Nanobody variants against a DUF5348 domain-containing protein

Target, a DUF5348 domain-containing protein from Bacillota (possibly a single domain of it): MDYIRDRKSNIPFSLHDSKITQLEINESNLSLKIDRIFQCTEEEEKWYQGTIEFTEVDIEFCDIMLFNAPYGYDGEKSFVGKSLSFDEFNIQYPNVHFEIITEGYCGYDTTFQGWIWQGDNKPLFAIMRIWNKGDMIYRIK

Starting binder, a 115-residue nanobody (VHH): QLQLVESGGGLVQAGGSMRLSCAASRNIINYAMGWHRQAPGKQRELVAKIFEENELYADSVKGRFTISRDNTKNTVYLQMNSLKVEDTAVYYCAADDLLFFEDYWGQGTQVTVSS

Predicted starting complex, target first:
Amino acid sequence: MDYIRDRKSNIPFSLHDSKITQLEINESNLSLKIDRIFQCTEEEEKWYQGTIEFTEVDIEFCDIMLFNAPYGYDGEKSFVGKSLSFDEFNIQYPNVHFEIITEGYCGYDTTFQGWIWQGDNKPLFAIMRIWNKGDMIYRIK
Amino acid sequence: QLQLVESGGGLVQAGGSMRLSCAASRNIINYAMGWHRQAPGKQRELVAKIFEENELYADSVKGRFTISRDNTKNTVYLQMNSLKVEDTAVYYCAADDLLFFEDYWGQGTQVTVSS
């Protein structure tokens, strides 16, 4: 079932604690495979498998910012950041597990803030920025 | 720390071929290696990038350019075929350190494509 986000209403699903497991770009479409898409209630947490699709994406205004020391200011290089295009991210982090903690929506900008998990290594703090004039679509099972 | 030295640039006729080399001062296996170029009056742009077995190319060079690496020689190559006048630029070798987020750049080598 496809559910189009209404930019003028509250979001229909939560991606808090969701993990992006695959990121695919086809021309101006961005597809994010998500392990669990949540529809939270007071008494039980319901979730679905599926994807989030963004249409009419302008890839020049999209990136993933990574930070080497996400837990604070200590050590010699405790805060160093880098910006990658989605294509660069895919070749450098091919087994992605981007855990979404915070979602932000403002105009055509969507921001996911969270953690990239790298097996047994410390996770990286990350901010994914998506610019699209089209739809954001929850494609749930 | 890591030093990169480009070679192989020069003058070539349109339609010709050229191979650039980038020698690294130490092991490059844990780096994402790439080629960038900057034409006069333009911003530097990514041409190609390689990490492990994965390659990325700018749309303007797909099918004409091939990036490769030889980890035993600590060297990265850019094979440029079917060269066009618009490929004229200074070509830079770059290394992206995925552990410490430090970038290393070569000094650049001029490629000039004449019609």
């Amino acid at each position: 079932m496809d559910y189009i986000r209404d930019r003028k209403s509250n979001i229909p699903f939560s991606l808090h604690d969701s993990k992006i497991t695959q990121l695919e770009i086809n021309e101006s479409n961005l597809s994010l495979k998500i392990d669990r898409i949540f529809q939270c209630t007071e008494e039980e947490e319901k979730w679905y498998q599926g994807t989030i699709e963004f249409t009419e994406v302008d890839i020049e205004f999209c990136d993933i910012m990574l930070f080497n020391a996400p837990y604070g200011y200590d050590g010699e290089k405790s805060f160093v950041g880098k910006s990658l295009s989605f294509d660069e991210f895919n070749i450098q982090y091919p087994n992605v597990h981007f855990e979404i903690i915070t979602e932000g929506y403002c105009g055509y900008d969507t921001t996911f803030q969270g953690w990239i998990w790298q097996g047994d290594n410390k996770p990286l703090f990350a901010i994914m920025r998506i610019w699209n004039k089209g739809d954001m679509i929850y494609r749930i099972k | 720390q890591l030093q990169l030295v480009e070679s192989g640039g020069g003058l070539v006729q349109a339609g010709g071929s050229m191979r650039l080399s980038c020698a690294a001062s130490r092991n490059i296996i844990n780096y994402a290696m790439g080629w960038h170029r900057q034409a006069p009056g333009k911003q530097r742009e990514l041409v190609a990038k390689i990490f492990e077995e994965n390659e990325l190319y700018a749309d303007s060079v797909k099918g004409r350019f091939t990036i490769s690496r030889d980890n035993t020689k600590n060297t990265v190559y850019l094979q440029m075929n079917s060269l066009k006048v618009e490929d004229t630029a200074v070509y830079y070798c770059a290394a992206d350190d995925l552990l410490f987020f430090e970038d290393y750049w070569g000094q650049g080598t001029q490629v000039t494509v004449s019609s």

The site centred on a target helix bearing Asp87, Glu88, Ile91 and Gln92, covered mainly by the binder's CDR2. CDR3 reached a neighbouring patch around target Leu66, Phe67 and Leu124 and paired acidic side chains with target Lys77 and Lys82. Residues are numbered sequentially along each chain, not by an antibody scheme.

All structures and outcomes here are predictions from a model, unverified by measurement. Each mutant was built on and compared with the reference, the best design up to that point.

The D103P mutant showed poorer predicted binding. Asp103 in CDR3 had formed a salt bridge with target Lys82, and the mutant could not be placed reliably on the target. Proline removes the charge and constrains the backbone, and either may have mattered.

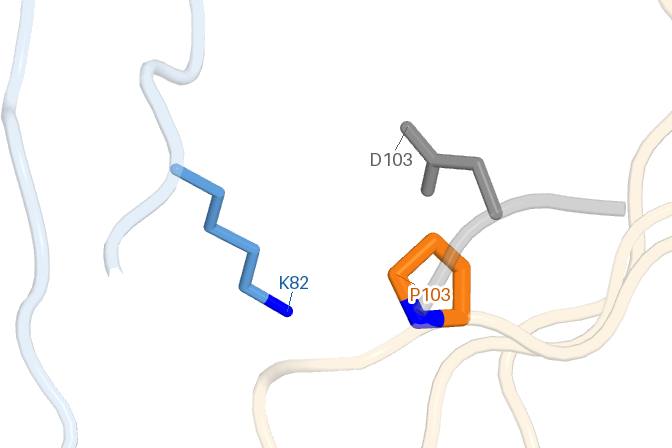
D103P beside target Lys82, with the old side chain gray, the new one orange and target residues blue. Only one of the repeated predictions is pictured each time, with dashes for its possible hydrogen bonds; only those that persist from model to model count as bonds in the text.

Together, K49W, F51M and F101V decreased the binder's predicted affinity. In CDR2, Lys49 had formed a salt bridge with target Glu88 and a hydrogen bond to Gln92, which binder Phe51 also touched. Phe101 in CDR3 had covered the target's Leu66 patch. No dependable complex emerged, and the loss could not be assigned to one replacement.

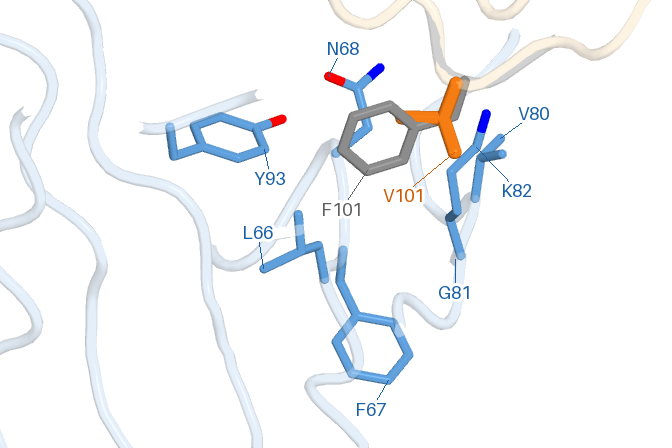
F101V laid onto the reference pose, near target Leu66, Phe67 and Val80.

Under K49R, N54G and L98I, the modelled interface became weaker, with no clear binding geometry. Binder Lys49 and Asn54 had rested against target Ile91, and Leu98 in CDR3 against target Gln92. Keeping a positive charge at 49 and a hydrophobic residue at 98 was not enough in this combination.

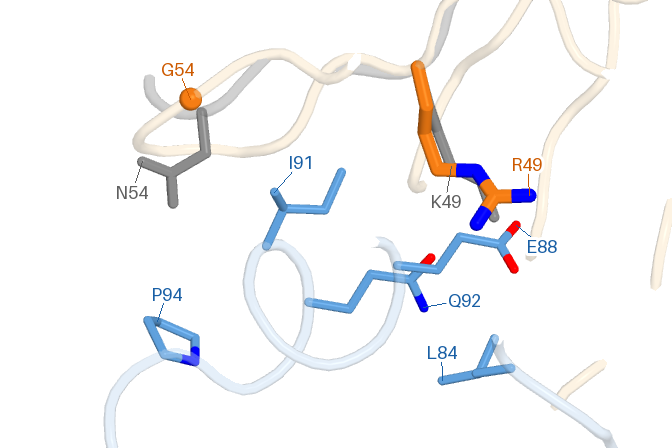
K49R and N54G laid onto the reference pose, near target Glu88, Ile91 and Gln92.

With F101Y, predicted binding suffered. Binder Phe101 had lain among target residues including Leu66, Phe67, Val80 and Leu124. The tyrosine's placement was uncertain, but its added hydroxyl may have been too bulky or polar for this largely hydrophobic patch.

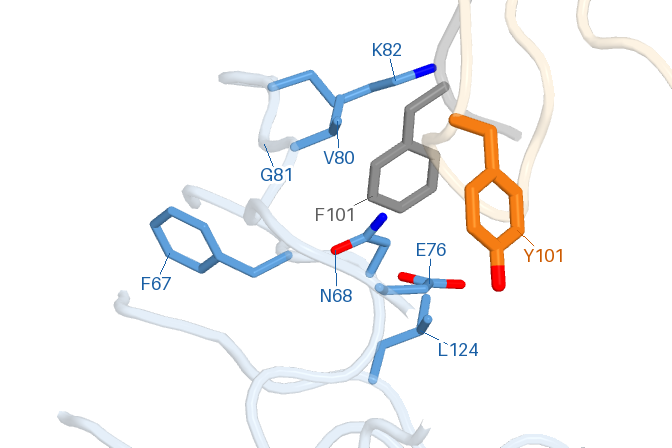
F101Y near target Phe67, Asn68, Val80 and Leu124.

D96A was expected to weaken binding. Asp96 in CDR3 had touched target Lys82 and formed a salt bridge with it, a pairing alanine cannot make. The mutant's contacts were unresolved, though the acid appeared useful in this version of the loop.

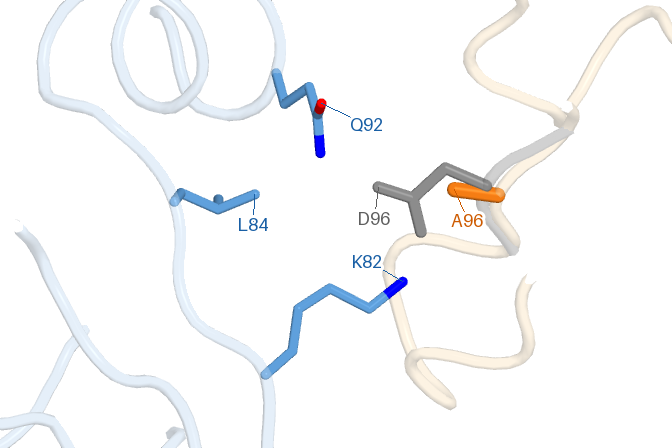
D96A laid onto the reference pose, near target Lys82, Leu84 and Gln92.

The binder with F101L was predicted to bind more avidly than the reference, and replaced it. Leu101 kept contact with target Leu66, Phe67, Asn68, Lys82 and Leu124 while giving up Val80 and Gly81. Binder Leu98 gained packing and a backbone hydrogen bond with target Tyr93, and binder Lys49 settled against target Gln92. The smaller, still hydrophobic side chain may have let CDR3 seat better.

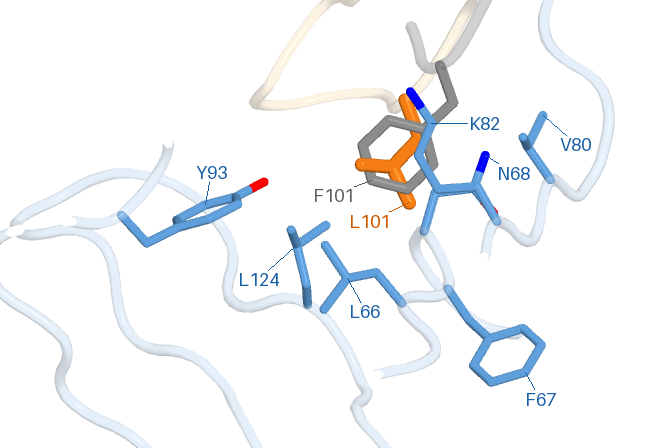
F101L near target Leu66, Phe67, Tyr93 and Leu124.

The D96G mutant showed far poorer predicted binding and no trustworthy placement. As with alanine, binder position 96 could no longer form its salt bridge with target Lys82, which probably helped hold the loop at this stage.

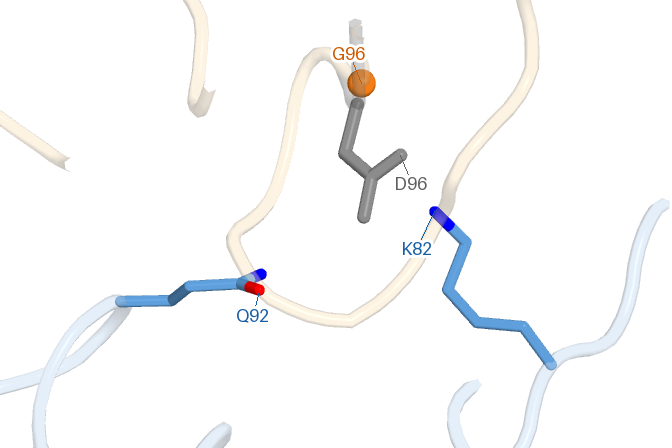
D96G laid onto the reference pose, near target Lys82 and Gln92.

The combination of E55G, L98V and L101W sharply decreased computed affinity. Glu55 in CDR2 had only grazed target Ile91, whereas binder Leu98 and Leu101 had sat firmly in the interface. Tryptophan may have overfilled the hydrophobic patch, but the model offered no reliable complex, and the replacements were not separated.

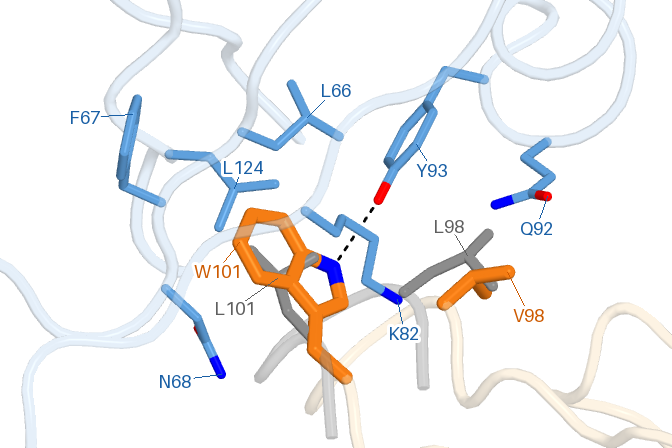
L101W and L98V near target Leu66, Phe67, Gln92 and Tyr93.

Under L98W, the predicted interface became weaker. Trp98 kept the packing and backbone hydrogen bond with target Tyr93 and reached Gln118, but left Gln92. Binder Lys49 also lost its packing on that glutamine, although binder Asp96 gained a hydrogen bond to it. The large ring seemed to cost close fit along the helix.

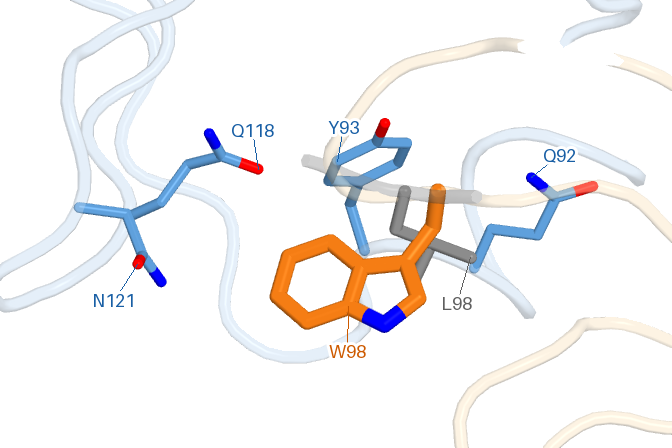
L98W near target Gln92, Tyr93, Gln118 and Asn121.

With A32L, I50L and L101R, modelled binding suffered badly, and the binder's position became uncertain. Ala32 in CDR1 had sat against target Gln92, while Ile50 in CDR2 had scarcely reached target Ile91. Arginine at 101 would bring positive charge into a hydrophobic patch beside target Lys82, a plausible cause that was not tested alone.

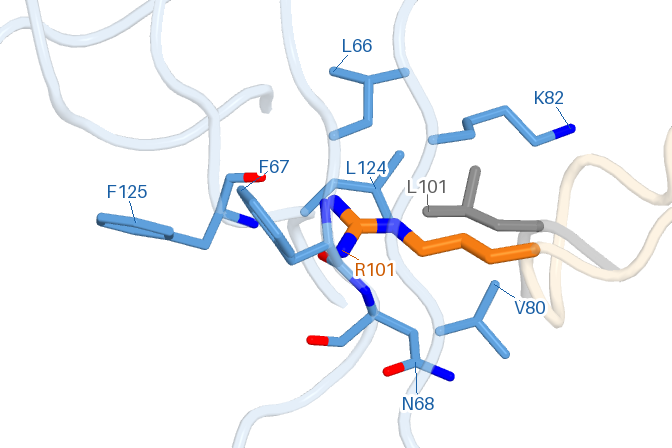
L101R laid onto the reference pose, near target Leu66, Phe67, Lys82 and Leu124.

L98V alone was expected to strengthen binding, and this mutant became the reference. Val98 preserved the packing on target Gln92 and Tyr93 and the backbone hydrogen bond to Tyr93. The one new feature, binder Asp96 lying near the like charge of target Glu88, looked unfavorable, so the contacts did not explain the gain.

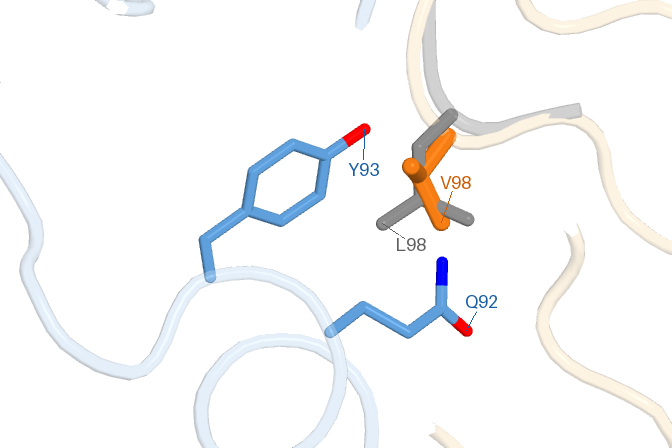
L98V beside target Gln92 and Tyr93.

The binder with L56E was predicted to bind far less avidly than the reference. Leu56 in CDR2 had lain across target Asp87, Glu88 and Ile91. No convincing arrangement was found for glutamate, which probably sacrificed hydrophobic packing and was repelled by the two target acids.

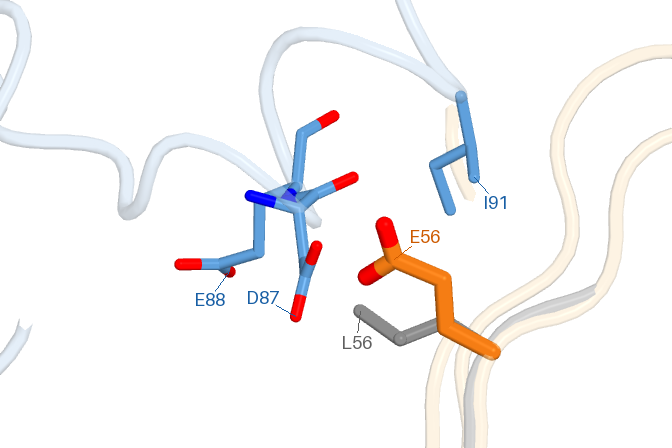
L56E laid onto the reference pose, near target Asp87, Glu88 and Ile91.

The mutant combining D96G, L99N and F100T in CDR3 showed better predicted binding, and all three replacements were carried forward. Binder Leu99 had simply leaned on target Asn121, whereas Asn99 added a hydrogen bond to it and a backbone hydrogen bond to target Gln118. Gly96 removed the binder's acid near target Glu88, and Thr100, like the phenylalanine before it, hardly met the target. Binder Glu102 regained a salt bridge with target Lys77 seen in the starting design, while binder Leu101 lost contact with target Asn68.

No single replacement could be credited. D96G alone had been very damaging earlier, so its effect probably depended on the surrounding loop.

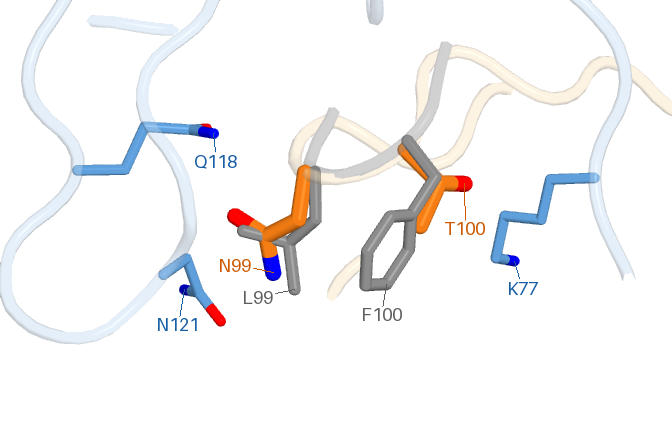
L99N and F100T near target Lys77, Gln118 and Asn121.

In this new reference, L56E again greatly decreased predicted affinity and left the complex ill-defined. The changes in CDR3 apparently did not make an acid any more acceptable in place of the leucine facing target Asp87, Glu88 and Ile91.

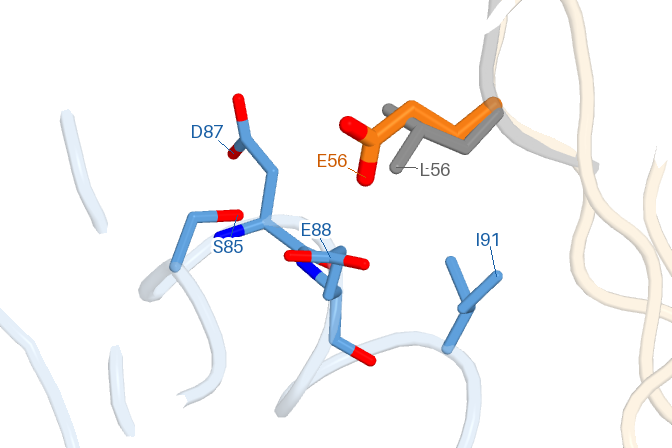
L56E laid onto the reference pose, near target Ser85, Asp87, Glu88 and Ile91.

Under A32E, F51T and G96I, the computed interface became much weaker. Binder Ala32 and Phe51 had packed against target Gln92, with Phe51 also on Ile91, and binder Gly96 had just brushed target Lys82. A buried charge, a lost ring or a crowded loop could each have contributed, and there was no reliable structure to distinguish them.

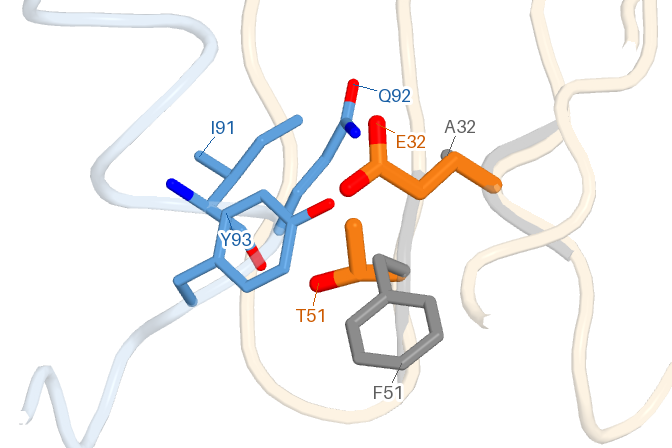
F51T and A32E laid onto the reference pose, near target Ile91, Gln92 and Tyr93.

With E102P, predicted binding suffered severely. Glu102 in CDR3 had supplied the salt bridge to target Lys77. The mutant could not be positioned with confidence, and proline may have distorted the loop as well as removing the charge.

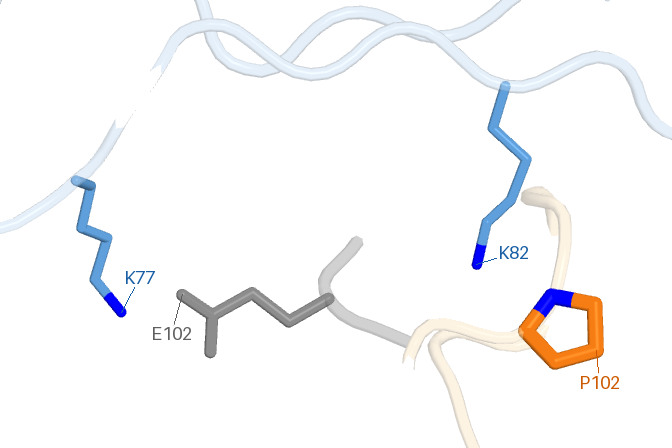
E102P laid onto the reference pose, near target Lys77 and Lys82.

E55K was expected to leave binding about unchanged, and was not kept. Both side chains made only glancing contact with target Ile91, which probably explained the tolerance for a reversed charge. New contacts from binder Phe51 to target Pro94 and from binder Leu101 to target Asn68 brought no clear benefit.

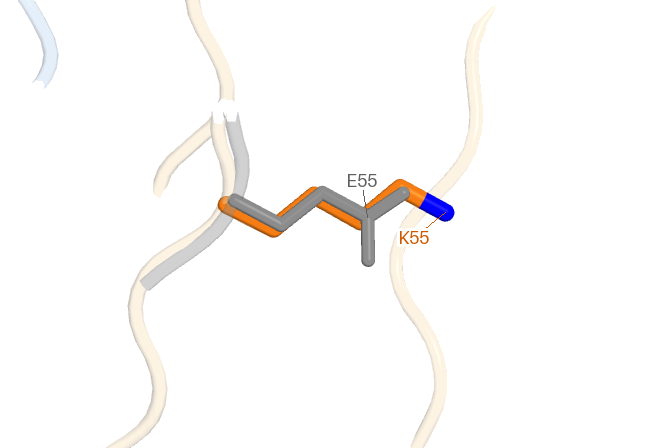
E55K, with no target residue close enough to be drawn.

The binder with N54V was predicted to bind less avidly than the reference. Val54 in CDR2 touched target Ile91 as asparagine had, but the salt bridge from binder Glu102 to target Lys77 disappeared. That loss may have mattered, though the local contacts did not show how it arose.

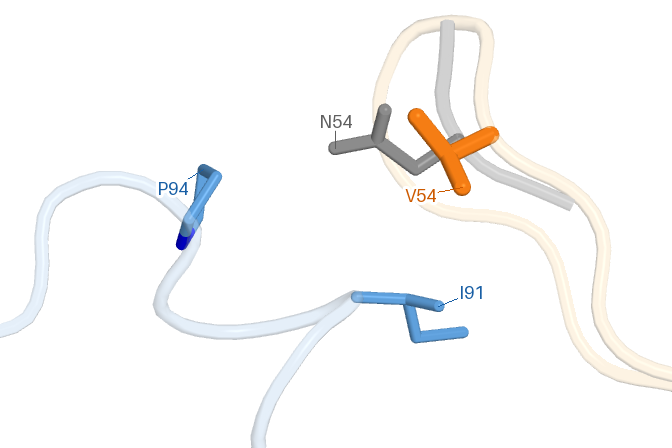
N54V beside target Ile91 and Pro94.

The best design in the series carried D96G, L98V, L99N, F100T and F101L, all in CDR3. Its predicted binding was far better than that of the start, and its interface was modelled with moderate confidence.

Final binder: QLQLVESGGGLVQAGGSMRLSCAASRNIINYAMGWHRQAPGKQRELVAKIFEENELYADSVKGRFTISRDNTKNTVYLQMNSLKVEDTAVYYCAAGDVNTLEDYWGQGTQVTVSS

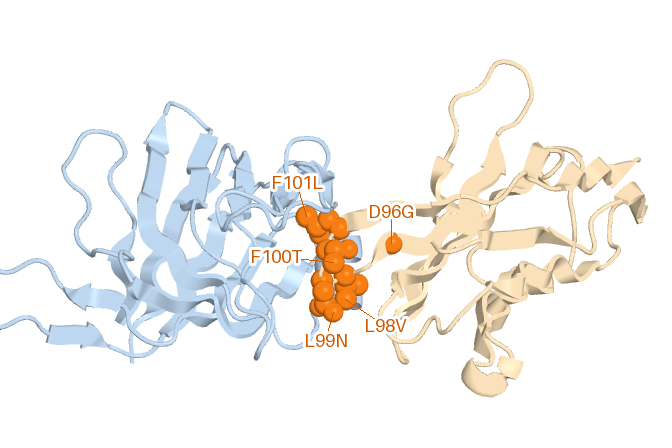
The whole final complex, with the target pale blue, the binder pale orange and side chains that differ from the start as orange spheres.

Against the target helix, the predictions favored a binder that kept Lys49 for target Glu88 and Gln92, and hydrophobic Leu56 across target Asp87, Glu88 and Ile91. Binder Ala32, Phe51, Asn54 and framework Leu46 completed this face, although positions 32, 49 and 51 were changed only in combinations and 46 not at all. In CDR3, they favored modest aliphatic side chains, with Val98 on target Gln92 and Tyr93 and Leu101 on target Leu66, Phe67, Val80 and Leu124. They also favored acids at 102 and 103 for target Lys77 and Lys82, and a hydrogen-bonding Asn99, accompanied by Gly96 and Thr100, facing target Gln118 and Asn121.

The predictions argued against an acid at binder position 56, valine at 54, aromatic bulk at 98 or 101, proline at 102 or 103, and removing Asp96 on its own while it still paired with target Lys82.